User: The target is a ParE-like toxin domain-containing protein from a Poribacteria bacterium, possibly just one domain of it: MNNSQFEHIRNQKFITLLRKLPTHIQRRAAKQFQILQDHPLYPSLHFKKVSGLWSLRITDDYRALGYEENGTIIWFWIGKHDEYERRI
The starting binder is a nanobody, numbered sequentially along its chain: QVQLVESGGGSVQPGESLRLSCQASGRIYRTVFTAWYRQAPGKQRELVARILGNGGIIYGDSAWGRFTISRDNTRNTVYLQMTSLNVEDTAVYYCNGLFLLNSSRSDVDDYWGRGTQVTVSS

Structure prediction before any mutation:
Amino acid sequence: MNNSQFEHIRNQKFITLLRKLPTHIQRRAAKQFQILQDHPLYPSLHFKKVSGLWSLRITDDYRALGYEENGTIIWFWIGKHDEYERRI
Amino acid sequence: QVQLVESGGGSVQPGESLRLSCQASGRIYRTVFTAWYRQAPGKQRELVARILGNGGIIYGDSAWGRFTISRDNTRNTVYLQMTSLNVEDTAVYYCNGLFLLNSSRSDVDDYWGRGTQVTVSS
């Protein structure tokens, strides 16, 4: 299995959480997801499996979490690094 | 809406065992995972164990070798069997789950129980 073969979906909960974040984080998230789709092994993404979930770095202070189902990663959470650490 | 209710906590002496239960209720189309976390006084919440919908299991560092997570799908219940308990296991134990609420992949949400206290003291 390799990280470059996934379909990526951001669900409604993810979008709701994202819209509560500062505008510059929203823009960075959009860029990181574009890079993820085009170049999933790009090092700054830190795209990896942690504790049974998929993890993506948005910035030093923000992370996203997704779960894998049938070749798709469904991103359901985005938030600050402190809360991310309490979820993994 | 989904509710997670933990039970089975209590006070025990070092070396004893406890089994925690987490029962899920509400409209659940599919369980993505159920997990146990704990938070000791003055510490951050940490993963104890997670069981995935496909049966895969992940144990946190504190649980390896002493705790076992399992699931009974007929009762919508996930268990944490804890053995060889010591004082450092004193914490509130929380159930957490990620559930798909209908056949749409966009309708998934995570839920937390209110926790159950485990106290290990001599």
What is the site like?

Expert: It spans strands, loops and helices, mixing hydrophobic, polar and charged side chains. All structures and binding outcomes here are computational estimates, and none has been measured. The starting nanobody, our current lead, has no reliably modelled position on the target, so its residues have no contacts to cite.

User: What does Arg50Asn + Asp110Glu do to the nanobody?

Expert: Computed binding goes down. CDR2 loses a positive charge, a CDR3 acid lengthens, and the placement remains uncertain.

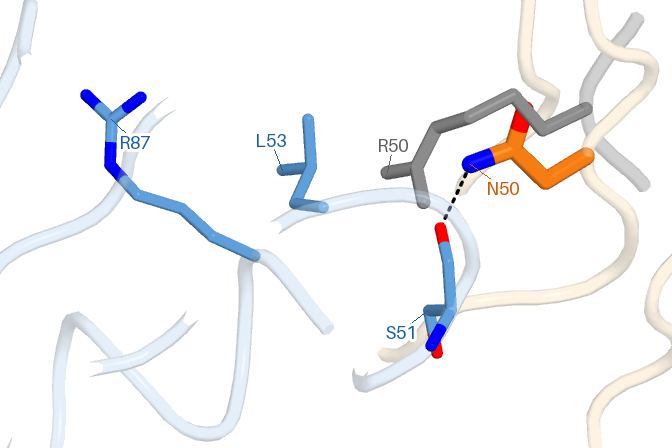
Arg50Asn is shown with target Ser51, Leu53 and Arg87, with the old side chain gray, the new one orange and target residues blue. Dashes in these pictures mark polar contacts in a single prediction; some don't hold up in repeat predictions, and the text doesn't count them.

User: And Arg50Asn alone?

Expert: That also sends computed binding down, so this substitution is unfavorable by itself. Without a dependable pose, no particular contact can be blamed.

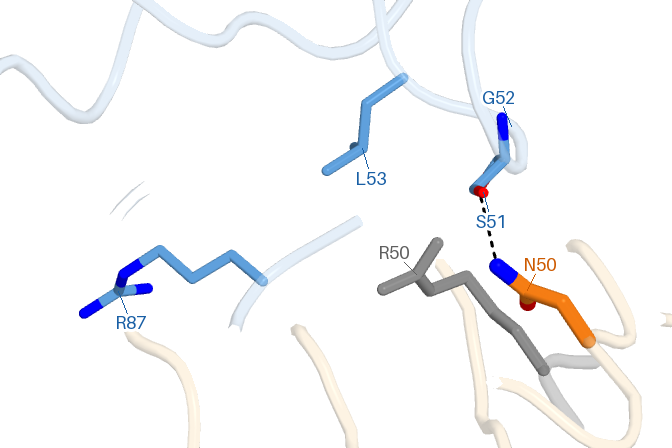
Arg50Asn is shown with target Ser51, Gly52, Leu53 and Arg87.

User: What about Phe33Ile + Arg50Tyr?

Expert: The pair takes computed binding down. CDR1 gives up an aromatic ring and CDR2 gains one, but the docking stays unsettled and their effects cannot be separated.

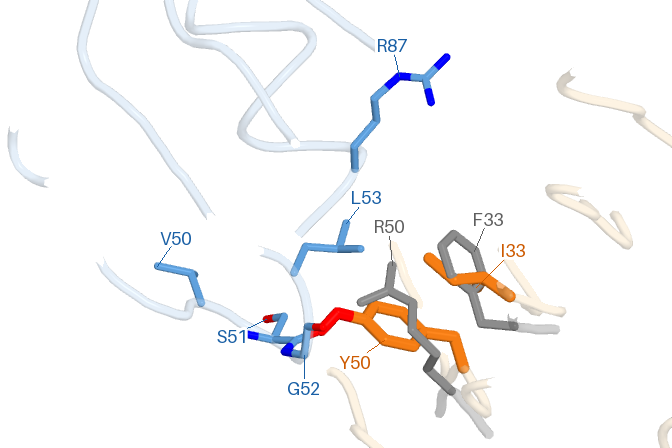
Phe33Ile + Arg50Tyr is shown with target Val50, Ser51, Gly52, Leu53 and Arg87.

User: How does Arg50Phe + Ile58Leu, both in CDR2, fare?

Expert: Computed binding goes down. Leucine only moves isoleucine's branch point, whereas phenylalanine replaces a charged hydrogen-bond donor with a nonpolar ring. No trustworthy pose emerges.

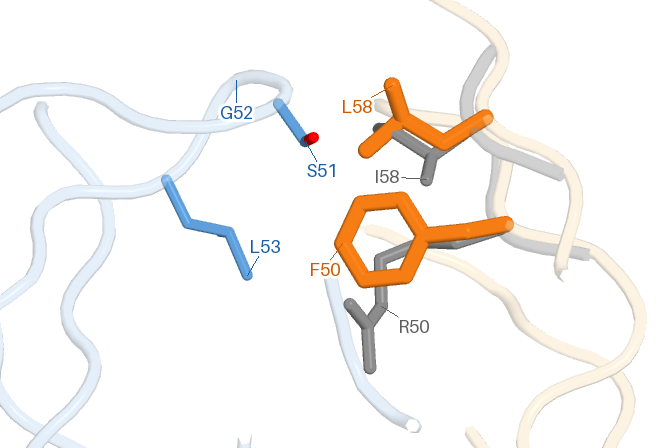
Arg50Phe + Ile58Leu is shown with target Ser51, Gly52 and Leu53, with the old binder laid onto the new pose.

User: And Arg50Phe by itself?

Expert: Down goes computed binding again, with the placement still unresolved. Neither a small amide nor a ring replaces this arginine, suggesting that its reach or charge matters.

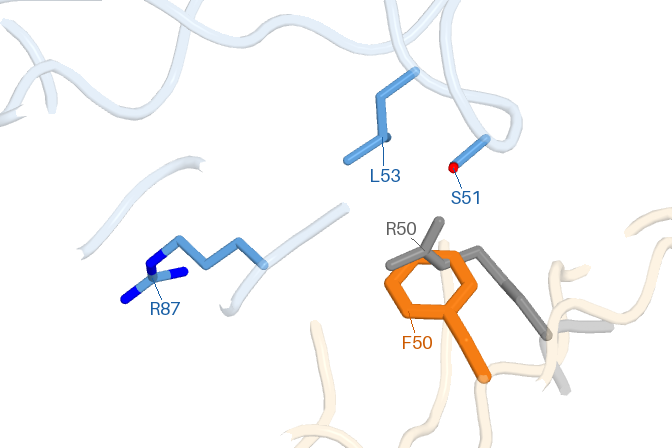
Arg50Phe is shown with target Ser51, Leu53 and Arg87.

User: What happens with Leu98Met + Asp110Arg in CDR3?

Expert: Computed binding goes down. One substitution adds flexibility and the other reverses a charge, but no reliable interface shows which is responsible.

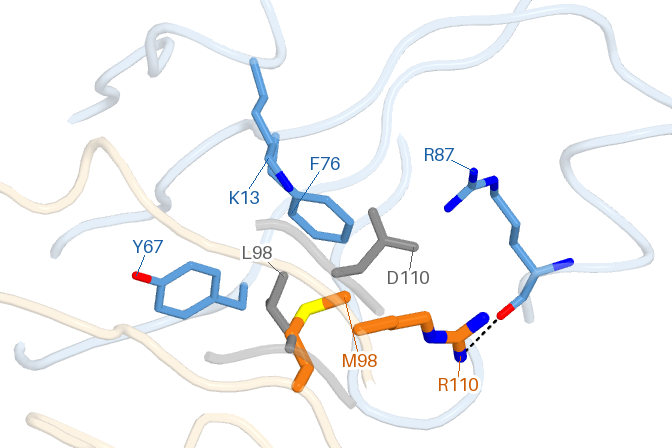
Leu98Met + Asp110Arg is shown with target Lys13, Tyr67, Phe76 and Arg87.

User: What about Ser106Asn + Val108Ala, also in CDR3?

Expert: Computed binding goes up sharply, and this becomes the current lead, now with a defined pose. Binder Asn106 rests against target Asn11 and forms a backbone-to-backbone hydrogen bond with Gln12. Binder Ala108 hydrogen-bonds through its backbone to target Asn11 and sits against Tyr67. The pair may let the loop lie close enough for its main chain to engage, though neither substitution can be credited alone.

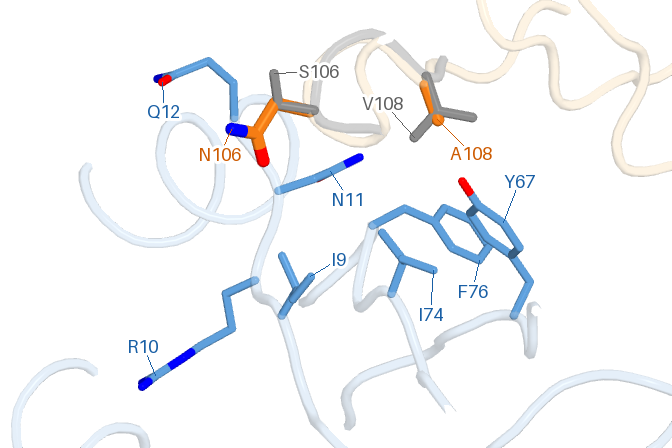
Ser106Asn + Val108Ala is shown with target Ile9, Arg10, Asn11, Gln12, Tyr67, Ile74 and Phe76.

User: Binder Leu52 only grazes target Gly52. What does Leu52Phe do?

Expert: It sends computed binding up and joins the current lead. The ring lies against target Gly52 and Leu53, while binder Ile58 loses its contact with that glycine. Glycine has no side chain, so its exposed backbone probably suits a broad, flat ring.

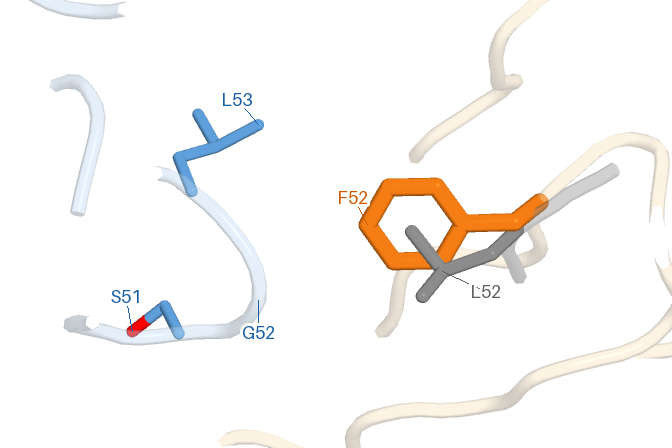
Leu52Phe is shown with target Ser51, Gly52 and Leu53.

User: Binder Ile58 touches target Ser51, and binder Asp110 forms a salt bridge with target Arg87. What about Ile58Val + Asp110Glu?

Expert: Computed binding goes up, and both enter the current lead. Val58 and Glu110 keep the same partners, while binder Ala108 loses contact with target Tyr67, so the contacts do not explain the gain. Glutamate's extra reach might ease the salt bridge, but it is never tested alone.

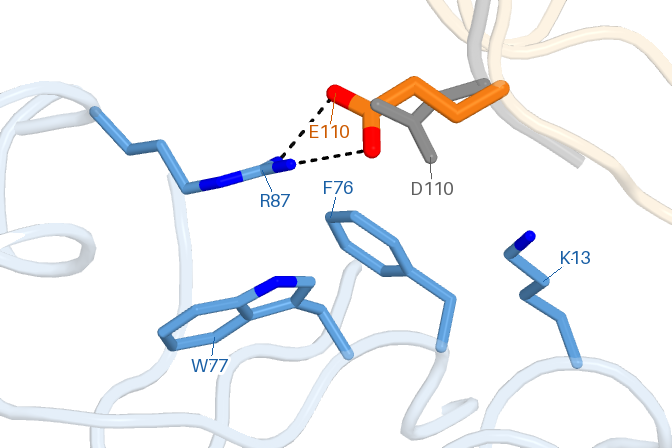
Asp110Glu is shown with target Lys13, Phe76, Trp77 and Arg87.

User: In CDR1, Arg30 makes a salt bridge with target Glu69. What does Arg30Ile do?

Expert: Computed binding holds about level, and the current lead stays. Ile30 finds no lasting partner, but binder Arg105 takes up the bridge to target Glu69, which may compensate. Binder Ala108 also regains target Tyr67.

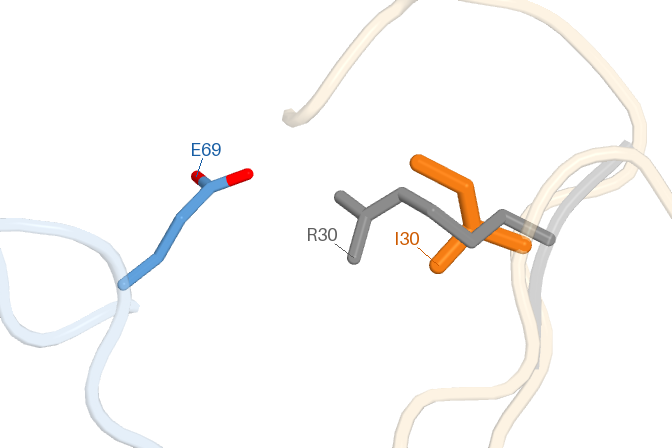
Arg30Ile is shown with target Glu69.

User: Binder Leu100 brushes target Tyr67, and binder Asp109 pairs with target Lys13. How does Leu100Glu + Asp109Glu fare?

Expert: With these, computed binding goes down, so neither is kept. Glu100 hydrogen-bonds to target Tyr67 but brings negative charge near target Glu69, and Glu109 loses the salt bridge. Repulsion, the lost bridge or both may outweigh the new bond and binder Ala108's restored contact with target Tyr67.

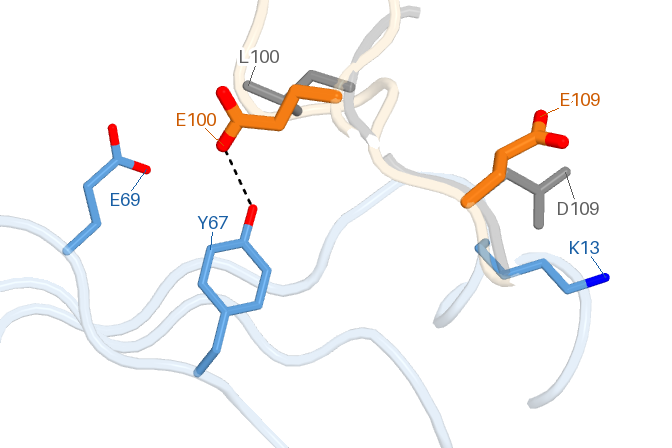
Leu100Glu + Asp109Glu is shown with target Lys13, Tyr67 and Glu69.

User: Binder Leu98 nestles against target Tyr67 and Phe76. What about Leu98Phe?

Expert: Computed binding goes down steeply. Phe98 touches the same two rings, so the contacts alone give no explanation. A larger, stiffer side chain may fit poorly in a space that suits leucine.

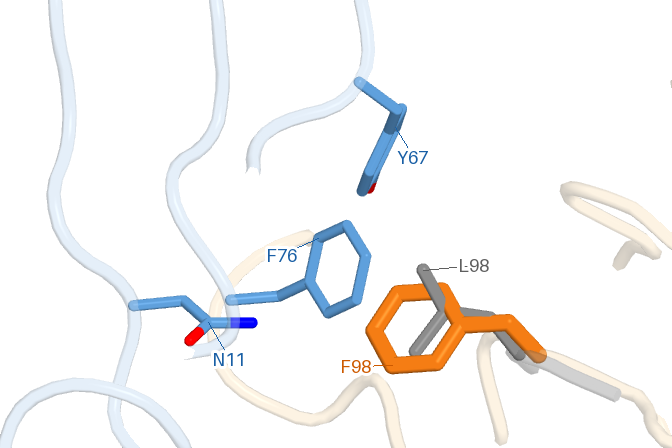
Leu98Phe is shown with target Asn11, Tyr67 and Phe76.

User: Binder Arg50 hydrogen-bonds to the backbone of target Ser51 and Arg87 and leans on Leu53. Binder Asn106 touches target Asn11 and Gln12, bonding to the latter's backbone. What does Arg50Phe + Asn106His do?

Expert: It drives computed binding far down. Phe50 only skims arginine's three partners. His106 gives up target Gln12, instead touching Ile9 and bonding through its backbone to Asn11. Binder Arg45 also loses its hydrogen bond to the backbone of target Arg86. These lost bonds are a likely cause, though each substitution's share is unknown.

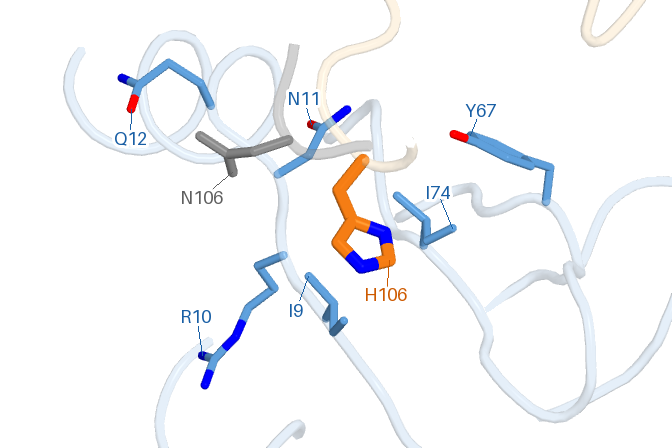
Asn106His is shown with target Ile9, Arg10, Asn11, Gln12, Tyr67 and Ile74.

User: With binder Arg50 making those same bonds and Phe52 covering target Gly52 and Leu53, what about Arg50Ser + Phe52Asn?

Expert: Computed binding goes down heavily, and the model can no longer place the nanobody reliably. These small polar residues probably cannot supply arginine's reach or the ring's packing surface.

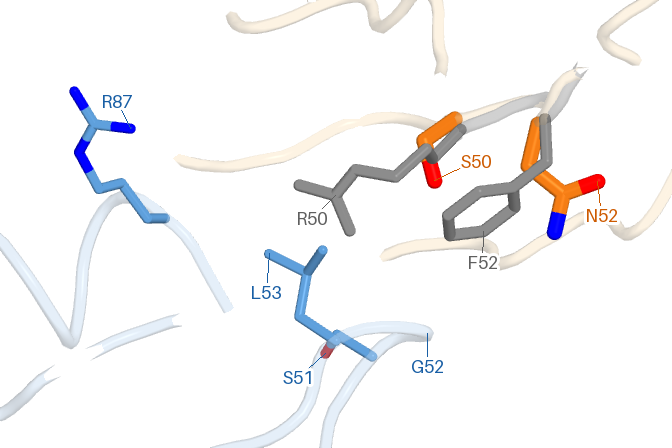
Arg50Ser + Phe52Asn is shown with target Ser51, Gly52, Leu53 and Arg87.

User: What if Arg30Asp reverses the binder charge that pairs with target Glu69?

Expert: Computed binding is essentially unchanged, and the current lead stands. Asp30 makes no persistent contact, and binder Arg105 again bridges to target Glu69, apparently covering for the missing arginine.

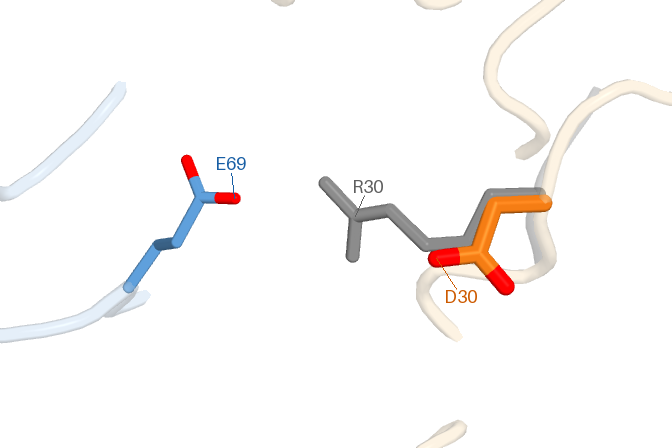
Arg30Asp is shown with target Glu69.

User: And Arg30Ile + Leu98Phe, altering the binder's contacts with target Glu69, Tyr67 and Phe76 together?

Expert: Computed binding goes a long way down, and the pose becomes uncertain. Arg30Ile alone is neutral while Leu98Phe alone is very costly, so the phenylalanine is the likely cause.

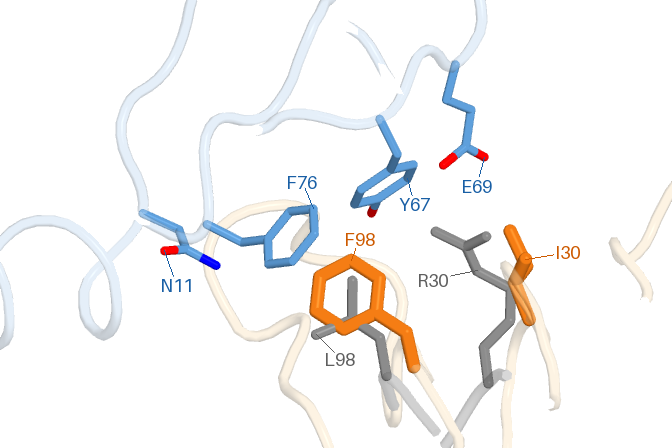
Arg30Ile + Leu98Phe is shown with target Asn11, Tyr67, Glu69 and Phe76.

User: Which design comes out best overall?

Expert: The one carrying Leu52Phe + Ile58Val + Ser106Asn + Val108Ala + Asp110Glu, with a confidently modelled interface and computed binding far above the start: QVQLVESGGGSVQPGESLRLSCQASGRIYRTVFTAWYRQAPGKQRELVARIFGNGGIVYGDSAWGRFTISRDNTRNTVYLQMTSLNVEDTAVYYCNGLFLLNSSRNDADEYWGRGTQVTVSS

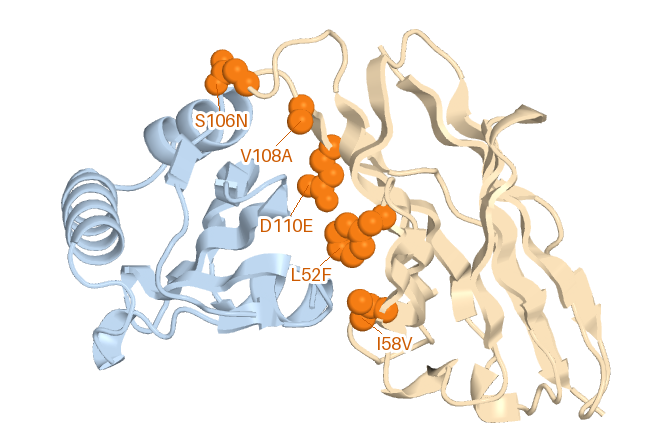
The whole final complex is shown with the target pale blue, the binder pale orange and side chains that differ from the start as orange spheres.

User: What does this target want from a binder?

Expert: The predictions favor a hydrophobic center ringed by backbone hydrogen bonds and salt bridges. Binder Val32, Phe33 and Leu98 cover target Tyr67, Phe76 and Leu53, with leucine preferred over phenylalanine at 98. Target Gly52 and Leu53 suit an aromatic ring at binder position 52, beside a long arginine at 50 that reaches the target backbone. Target Asn11 and Gln12 suit a close-lying CDR3, here with asparagine at 106 and small alanine at 108.

Around the edge, binder Asp109 and Glu110 meet target Lys13 and Arg87, while framework Tyr37, Gln44 and Arg45 engage the target's C-terminal end, including a bridge from Arg45 to Glu83. Binder position 30 is tolerant, apparently because Arg105 can stand in.

The predictions argue against replacing binder Arg50 or putting a bulky ring at 98. Less certainly, since these substitutions come only in pairs, they disfavor histidine at 106, a small polar residue at 52, a longer acid at 109 and an acid at 100, close to target Glu69.